# Fitting a minibinder to the surface of glutaredoxin

The target, a glutaredoxin from Pseudodesulfovibrio, poses a mixed chemical problem. Its surface sets flexible lysines and arginines beside small nonpolar side chains and exposed backbone. A binder that covers this site has to match its shape while compensating polar groups for the water they lose.

Target sequence: MAEVVIYGKPACPHTQKALNAYPEAEFRDVLASSQFLEESLHFSGGQRRIPVILKNGEPSIGFNGGS

Starting minibinder, 91 residues: SNNEEEEFEENGLSSEEKDVIIALKDFALGMAKKQGKEKEAEKLVKRFEKAVKEKGYKKAGLEFLDALEKAGIDISINRSWVRSMRRELRQ

Modelled complex:
Amino acid sequence: MAEVVIYGKPACPHTQKALNAYPEAEFRDVLASSQFLEESLHFSGGQRRIPVILKNGEPSIGFNGGS
Amino acid sequence: SNNEEEEFEENGLSSEEKDVIIALKDFALGMAKKQGKEKEAEKLVKRFEKAVKEKGYKKAGLEFLDALEKAGIDISINRSWVRSMRRELRQ
Repeated sequence: MAEVVIYGKPACPHTQKALNAYPEAEFRDVLASSQFLEESLHFSGGQRRIPVILKNGEPSIGFNGGS
Repeated sequence: SNNEEEEFEENGLSSEEKDVIIALKDFALGMAKKQGKEKEAEKLVKRFEKAVKEKGYKKAGLEFLDALEKAGIDISINRSWVRSMRRELRQ
């Protein structure tokens, strides 16, 4: 079970930075799944931004590499 | 907040070739560095770059992912991303 879930697209530089920080995260491709897109929008409050990162169910938008 | 992100479009446009190439290289070097195999990955990156020019980024990318596995670089740790990238490259 992944403690970190990352919504994004595979060729997004910011998504890739998040994946490098959390290499065992579950990646959910919003381009391949309308359900993942809808989940991403739910967690971001309707913002069309990636990555959306869930840490133990708590969402954040974008990757903060230092914190 | 002040996080790194990008805005995306709903219509599901495919990624640009250069972004795909960068993502594949960064993924490979990141995985290899964590596994002490960075020199092996650098050789495969150079081979990948040559293959892009010879047969296009999609076929070269699929071969690159296979080559990482054959070289003993474990990419299955992030199997969700690998599956998504392969799907995009097959389109």

All structures and effects on binding described here are computed, not measured. Each variant introduces mutations into the incumbent, the best binder so far, and they carry forward only if that variant replaces it.

## The acidic loop and its neighboring helices

Variant 1 changes glutamate 6 to serine and aspartate 19 to valine. Binder Glu6 forms a salt bridge with target Lys9, rests against Cys12 and Ile50, and pairs with the Ile50 backbone. Binder Asp19, in helix 1, only grazes target Ala11. The pair is predicted to weaken binding, and no reliable pose emerges. Losing the salt bridge is a plausible cause, though either mutation could be responsible.

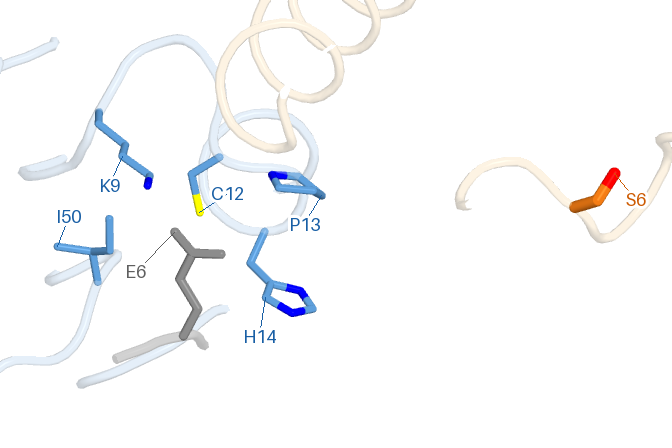
Glutamate 6 to serine, overlaid on the earlier pose near target Lys9, Cys12 and Ile50, with the old side chain gray, the new one orange and target residues blue. The close-ups each come from a single predicted structure, whose polar contacts are dashed; the text counts only contacts that most of the models share.

Variant 2 takes glutamate 4 to leucine and serine 80 to glycine. Loop residue Glu4 hydrogen-bonds to target His14, bridges to Lys17 and pairs with the Phe63 backbone, while Ser80 in binder helix 4 lies against target Phe27. Predicted binding is essentially unchanged. The binder shifts, leaving both new residues with only faint contacts, but its Asp19 settles on target Ala11 and its Trp81 on target Gln16, which may compensate.

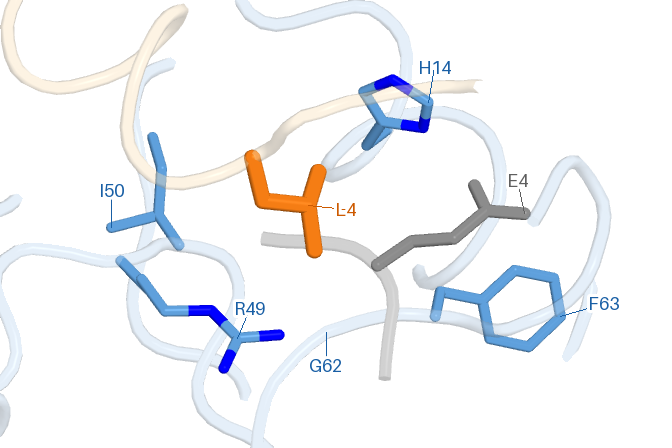
Glutamate 4 to leucine, with the old binder overlaid on the new pose near target His14, Arg49 and Phe63.

Variant 3 combines glutamate 5 to tyrosine with serine 84 to lysine. Binder Glu5 forms a salt bridge with target Arg49, and Ser84 in helix 4 hydrogen-bonds to target Asp29 beside Pro10 and Phe27. Binding is predicted to weaken. The binder cannot be placed with confidence, perhaps because one mutation removes a charge pair and the other crowds a small polar site.

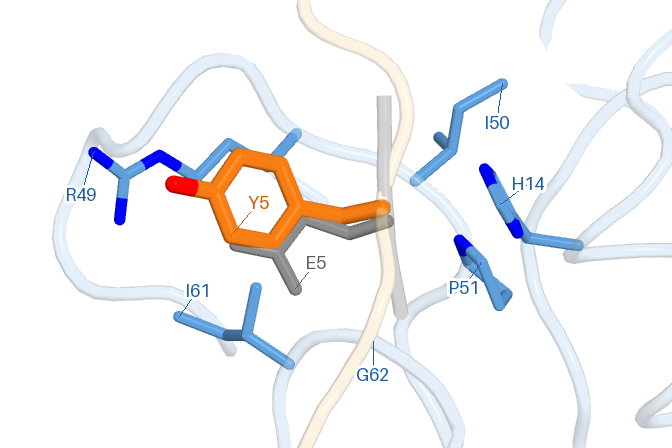
Glutamate 5 to tyrosine near target His14, Arg49 and Ile61.

Variant 4 changes glutamate 6 to arginine and aspartate 19 to valine, replacing the acids that face target Lys9 and Ala11. Together they are predicted to weaken binding, leaving the pose uncertain. Arginine could repel target Lys9, but serine fares similarly, so the missing acid or the shared valine may be explanation enough.

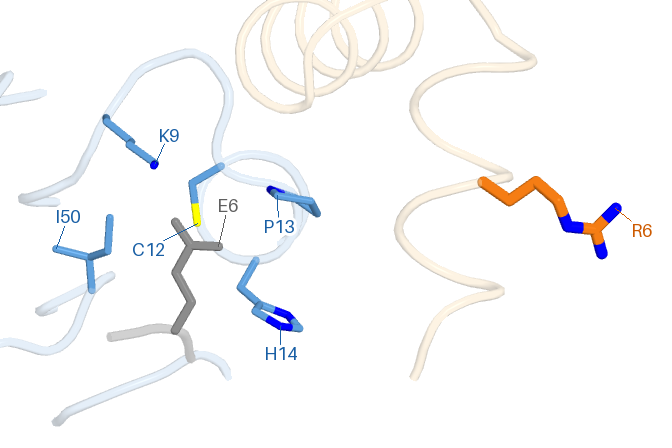
Glutamate 6 to arginine, overlaid on the earlier pose near target Lys9 and Cys12.

Within helix 1, variant 5 takes serine 15 to aspartate and aspartate 19 to isoleucine. Both original residues brush target Ala11, and binder Ser15 also skims target Lys9. This combination is predicted to weaken binding sharply, with no dependable pose. Such light contacts do not explain so large a loss.

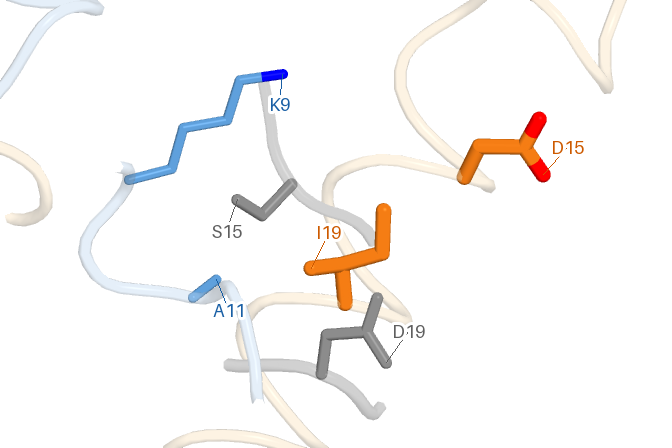
Serine 15 to aspartate and aspartate 19 to isoleucine beside target Lys9 and Ala11.

Variant 6 pairs glutamate 6 to tyrosine with methionine 85 to valine. Binder Glu6 is the partner of target Lys9, and Met85 in helix 4 covers target Pro10. The mutations are predicted to weaken binding, and the pose is unresolved. Tyrosine cannot form the salt bridge, and valine is shorter and less suited to a helix than methionine, so both may contribute.

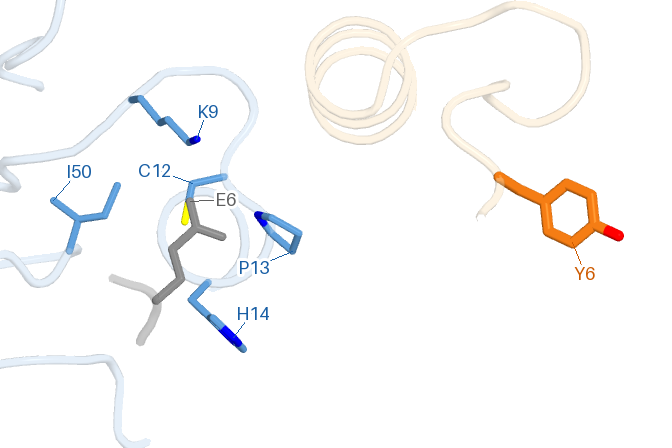
Glutamate 6 to tyrosine, overlaid on the earlier pose near target Lys9, Cys12 and Ile50.

Variant 7 changes glutamate 7 to alanine and phenylalanine 8 to leucine. In the binder loop, Glu7 skims target Arg48 and Arg49, while Phe8 nestles among those arginines and target Leu37 and Ile50, pairing with the Arg48 backbone. Binding is predicted to stay about level. The pose moves and neither new residue holds a contact, suggesting that the ring is more dispensable than it looks.

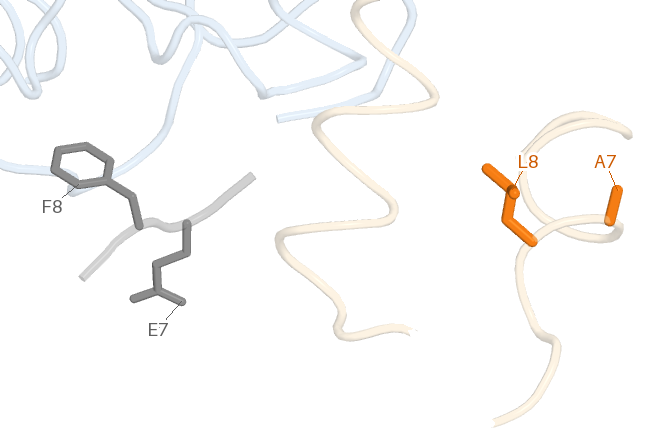
Glutamate 7 to alanine and phenylalanine 8 to leucine, with the old binder overlaid on the new pose and no target residue close enough to draw.

## The target's exposed backbone and charged flanks

Variant 8, still built on the starting design, takes glycine 30 to asparagine and asparagine 78 to arginine. Gly30 in binder helix 1 scarcely reaches target Asn20, and loop residue Asn78 sits loosely by target Leu19, Pro23, Ala25 and Phe27. The pair is predicted to strengthen binding, and this variant becomes the incumbent.

Binder Arg78 now hydrogen-bonds to the backbone of target Leu19, Tyr22 and Pro23, while binder Asn30 rests on target Asn20. The binder's Ala23 and Trp81 also engage target Gln16. Arginine's long reach and hydrogen-bond donors probably suit the carbonyls exposed where the target helix ends, although its effect is not separated from that of Asn30.

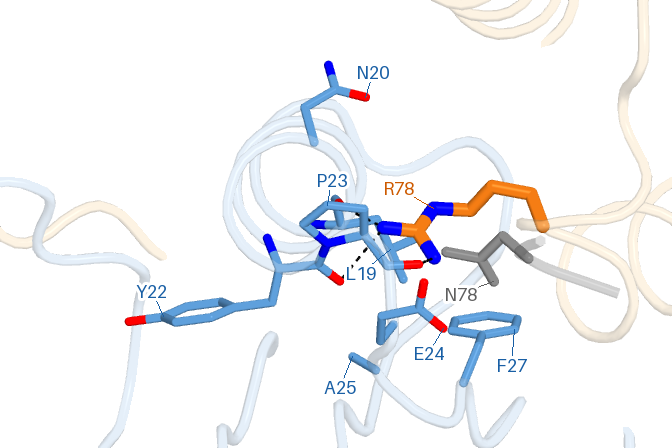
Asparagine 78 to arginine beside target Leu19, Tyr22 and Pro23.

Variant 9 changes glutamate 7 to leucine and phenylalanine 8 to tryptophan, the loose and the close neighbor, respectively, of target Arg48 and Arg49. Little changes in predicted binding. Binder Leu7 takes over the backbone pairing with target Arg48, and Trp8 leans on that same arginine. The loop seems able to rearrange into a comparable fit.

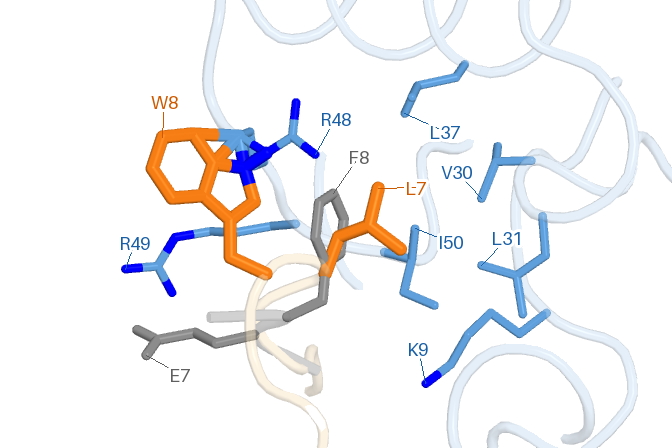
Glutamate 7 to leucine and phenylalanine 8 to tryptophan, compared in the new pose near target Leu37, Arg48 and Ile50.

Variant 10 combines phenylalanine 8 to tryptophan, valine 20 to tyrosine and arginine 78 to glutamate. Binder Phe8 lies against target Arg48, Val20 in helix 1 grazes target Ala11, and Arg78 holds the target backbone. Binding is predicted to weaken greatly, with no trustworthy pose. Tryptophan is tolerated in variant 9, so suspicion falls on the bulky tyrosine and on glutamate, which cannot donate hydrogen bonds to carbonyls.

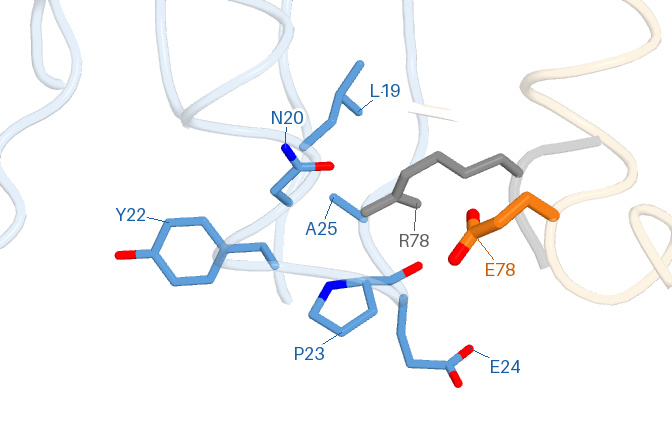
Arginine 78 to glutamate, overlaid on the earlier pose near target Leu19, Tyr22 and Pro23.

Variant 11 takes glutamate 4 to phenylalanine and serine 84 to arginine. The glutamate engages target His14, Lys17 and Phe63, and the serine meets target Pro10 and Asp29. These mutations are predicted to weaken binding. Binder Arg84 gains a salt bridge with target Asp29, but the pose shifts, binder Phe4 finds little contact, and hydrogen bonds to target Gln16 and Phe27 disappear. The new contacts apparently do not repay those losses.

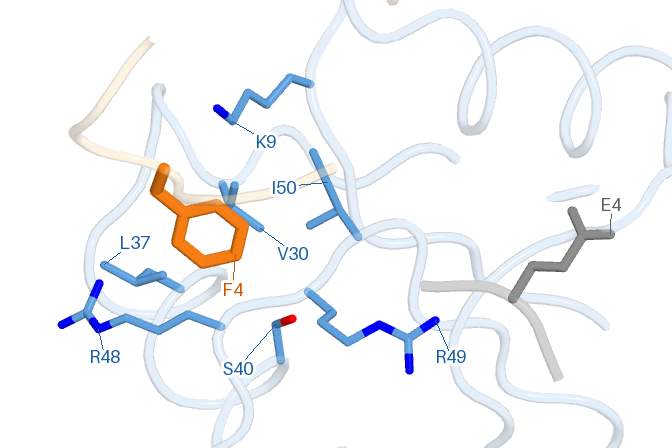
Glutamate 4 to phenylalanine, compared in the new pose near target Arg48, Arg49 and Ile50.

## The patch around target Pro10 and Gln16

Variant 12 changes glutamate 6 to methionine and tryptophan 81 to phenylalanine. Binder Glu6 bridges to target Lys9. Trp81, in helix 4, lies against target Pro10, Gln16, Leu19 and Phe27, hydrogen-bonding to Gln16 and the Pro10 backbone. The pair is predicted to weaken binding severely, and no reliable pose results. Phenylalanine lacks the breadth and NH group of tryptophan's ring, which may compound the loss of the salt bridge.

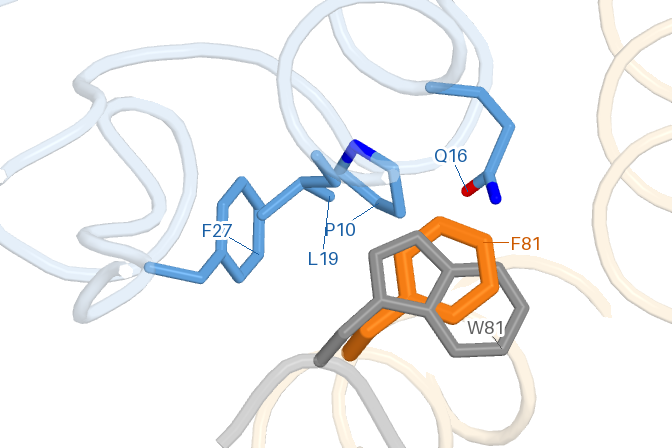
Tryptophan 81 to phenylalanine among target Pro10, Gln16, Leu19 and Phe27.

Variant 13 pairs alanine 23 to valine with glutamate 42 to lysine. Ala23 in binder helix 1 touches target Ala11 and hydrogen-bonds through its backbone to target Gln16, whereas Glu42 in helix 2 has no lasting target contact. Binding is predicted to strengthen greatly, and both mutations carry forward.

Binder Val23 spreads across target Ala11, Cys12, Pro13 and Gln16, and binder Arg78 adds a hydrogen bond to the backbone of target Ala25. Valine's extra methyl groups probably fill space that alanine leaves open. Binder Lys42 stays clear of the target, though an indirect contribution remains possible.

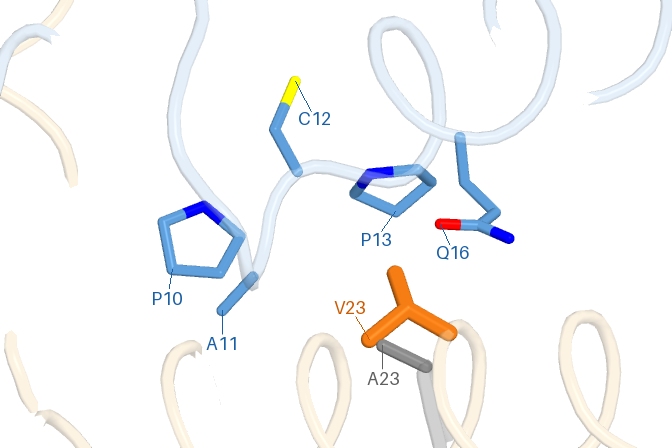
Alanine 23 to valine beside target Ala11, Cys12, Pro13 and Gln16.

In helix 4, variant 14 takes tryptophan 81 to tyrosine and glutamate 88 to alanine. The tryptophan spans target Pro10, Gln16, Leu19 and Phe27, while the glutamate brushes target Pro10, Ala11 and Leu31. The change is predicted to weaken binding. Binder Tyr81 keeps the hydrogen bonds but no longer lies snugly against target Gln16, and binder Ala88 only grazes target Pro10. Ring size may therefore matter alongside hydrogen bonding.

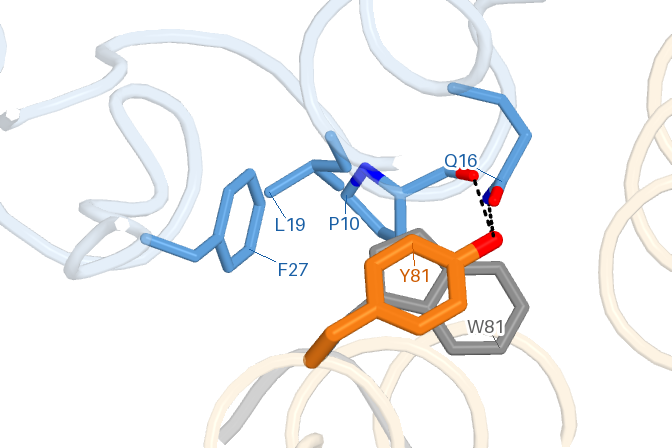
Tryptophan 81 to tyrosine among target Pro10, Gln16, Leu19 and Phe27.

Variant 15 changes leucine 13 to alanine, phenylalanine 64 to isoleucine and glutamate 88 to glutamine. The first two, in helices 1 and 3, make no persistent target contact, and the third skims target Pro10, Ala11 and Leu31. Together they are predicted to strengthen binding, giving a new incumbent. The new residues remain peripheral, but contacts form between binder Glu4 and target Lys17, binder Glu10 and target Lys9, and binder Asp19 and target Ala11. The helices may settle differently, though the contacts single out no mutation.

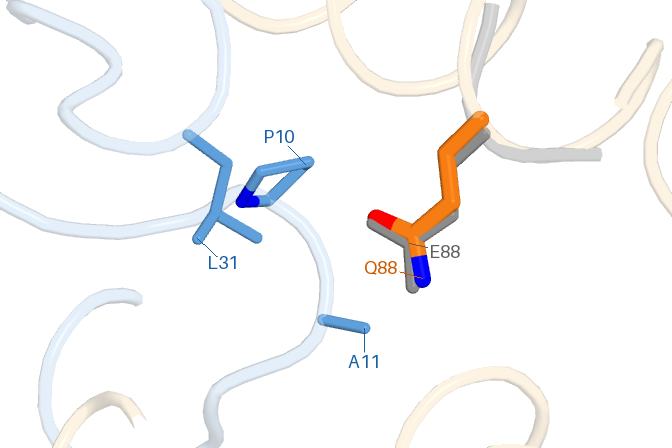
Glutamate 88 to glutamine near target Pro10, Ala11 and Leu31.

## Across the loop and the helical face

Variant 16 takes glutamate 4 to asparagine and phenylalanine 8 to isoleucine. The glutamate meets target His14, Lys17 and Phe63, and the ring sits among target Val30, Leu37, Arg48, Arg49 and Ile50. Predicted binding holds roughly steady, so the incumbent stays. Binder Ile8 keeps the ring's partners, and binder Asn4 hydrogen-bonds to the backbone of target Phe63, possibly offsetting lost salt bridges.

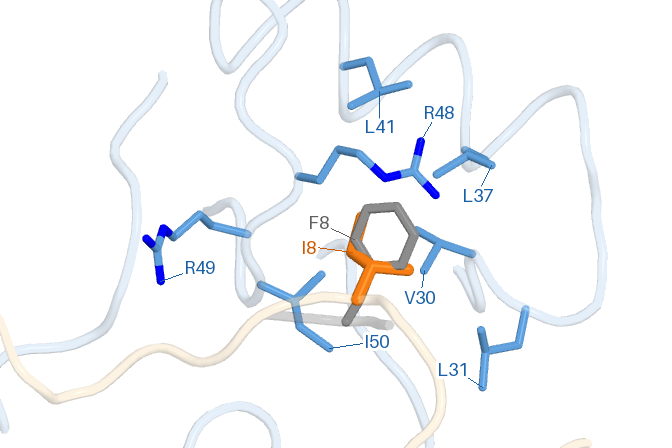
Phenylalanine 8 to isoleucine among target Val30, Leu37, Arg48 and Ile50.

Variant 17 combines asparagine 3 to glutamate with valine 23 to threonine. Binder Asn3 hydrogen-bonds to the backbone of target Ile61, and binder Val23 covers target Ala11, Cys12, Pro13 and Gln16. Binding is predicted to weaken. Binder Glu3 loses contact, its neighbor Glu4 leaves target His14, and Thr23 retains only target Gln16. Threonine resembles valine in shape, so its polarity may fit this patch poorly, although the loosened loop could also be responsible.

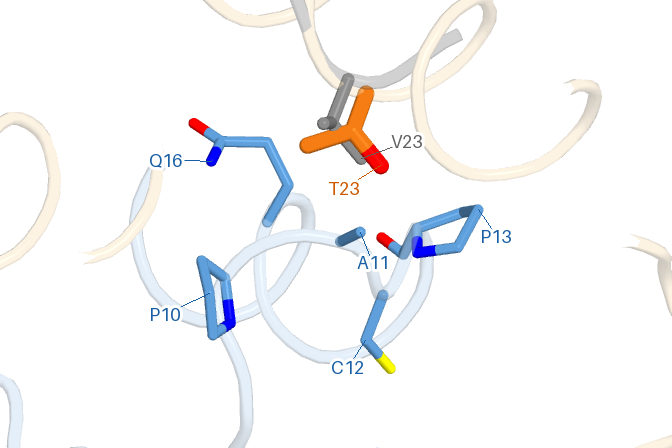
Valine 23 to threonine beside target Ala11, Pro13 and Gln16.

Variant 18 changes phenylalanine 27 to threonine, tryptophan 81 to methionine and arginine 87 to isoleucine. The binder's Phe27 grazes target Gln16, its Arg87 skims target Asp29 and Ala32, and its Trp81 fills the site by target Pro10. The trio is predicted to weaken binding sharply, leaving no credible pose. Losing tryptophan's ring and hydrogen bonds is the likeliest cause, since the other contacts are slight.

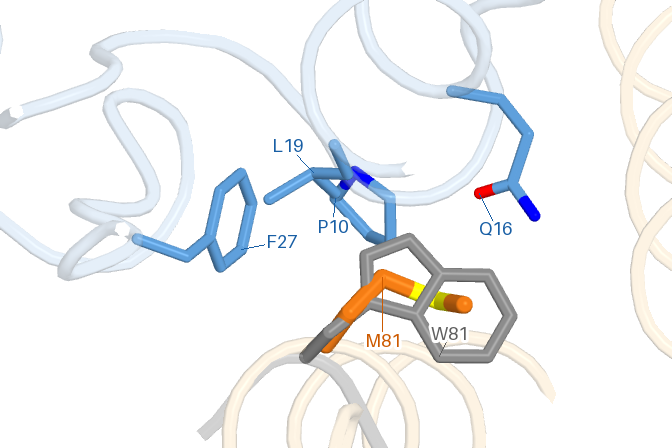
Tryptophan 81 to methionine among target Pro10, Gln16, Leu19 and Phe27.

Variant 19 takes aspartate 26 to histidine and isoleucine 77 to methionine. Asp26 in binder helix 1 hydrogen-bonds to target Asn20, and loop residue Ile77 brushes target Pro23. This pair is predicted to weaken binding. Binder His26 loses the hydrogen bond, Met77 holds no contact, and Trp81 disengages from target Gln16. The larger histidine may disturb this polar network.

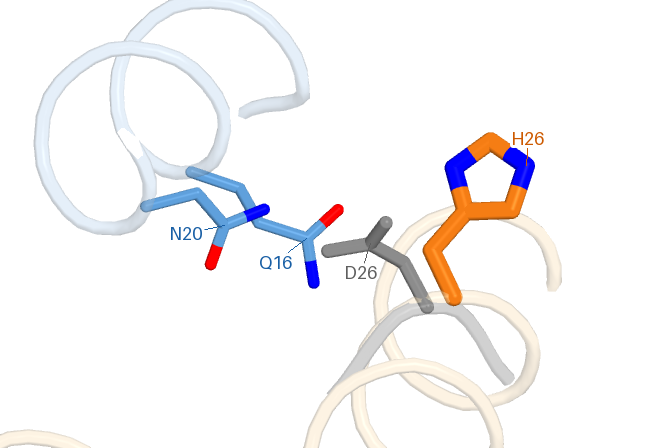
Aspartate 26 to histidine near target Gln16 and Asn20.

## The whole interface

The best design is variant 15, which also inherits the mutations of variants 8 and 13. Its Ala13, Val23, Asn30, Lys42, Ile64, Arg78 and Gln88 are together predicted to strengthen binding greatly over the start, with a confidently modelled interface.

Final sequence: SNNEEEEFEENGASSEEKDVIIVLKDFALNMAKKQGKEKEAKKLVKRFEKAVKEKGYKKAGLEILDALEKAGIDISIRRSWVRSMRRQLRQ

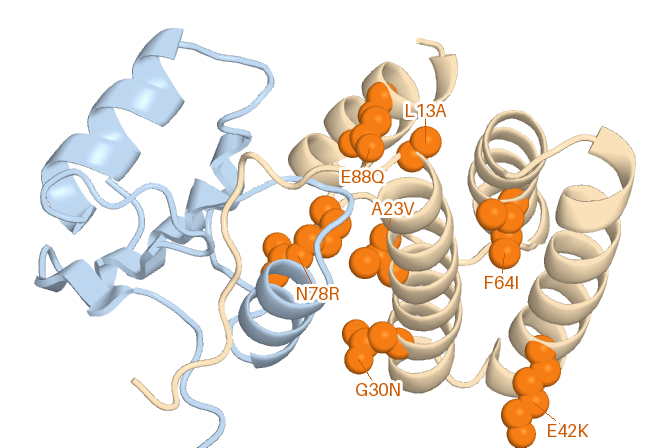
The final complex, with the target pale blue, the binder pale orange and side chains that differ from the start as orange spheres.

The predictions favor a binder with a compact nonpolar valine at 23 against target Ala11 to Pro13, an arginine at 78 donating to exposed target backbone, and a tryptophan at 81 supplying both a broad ring and hydrogen bonds. Around these, they favor glutamate at 6 for target Lys9, a small serine at 84 for target Asp29, and aspartates at binder positions 19 and 26. Binder positions 4, 7 and 8 accept several substitutions.

Because every variant carries more than one mutation, these preferences remain inferences. Within that limit, the predictions argue against removing the binder's acids at 6 and 19, placing a polar side chain at 23, reversing the charge at 78, shrinking the side chain at 81, or putting a long basic residue at 84.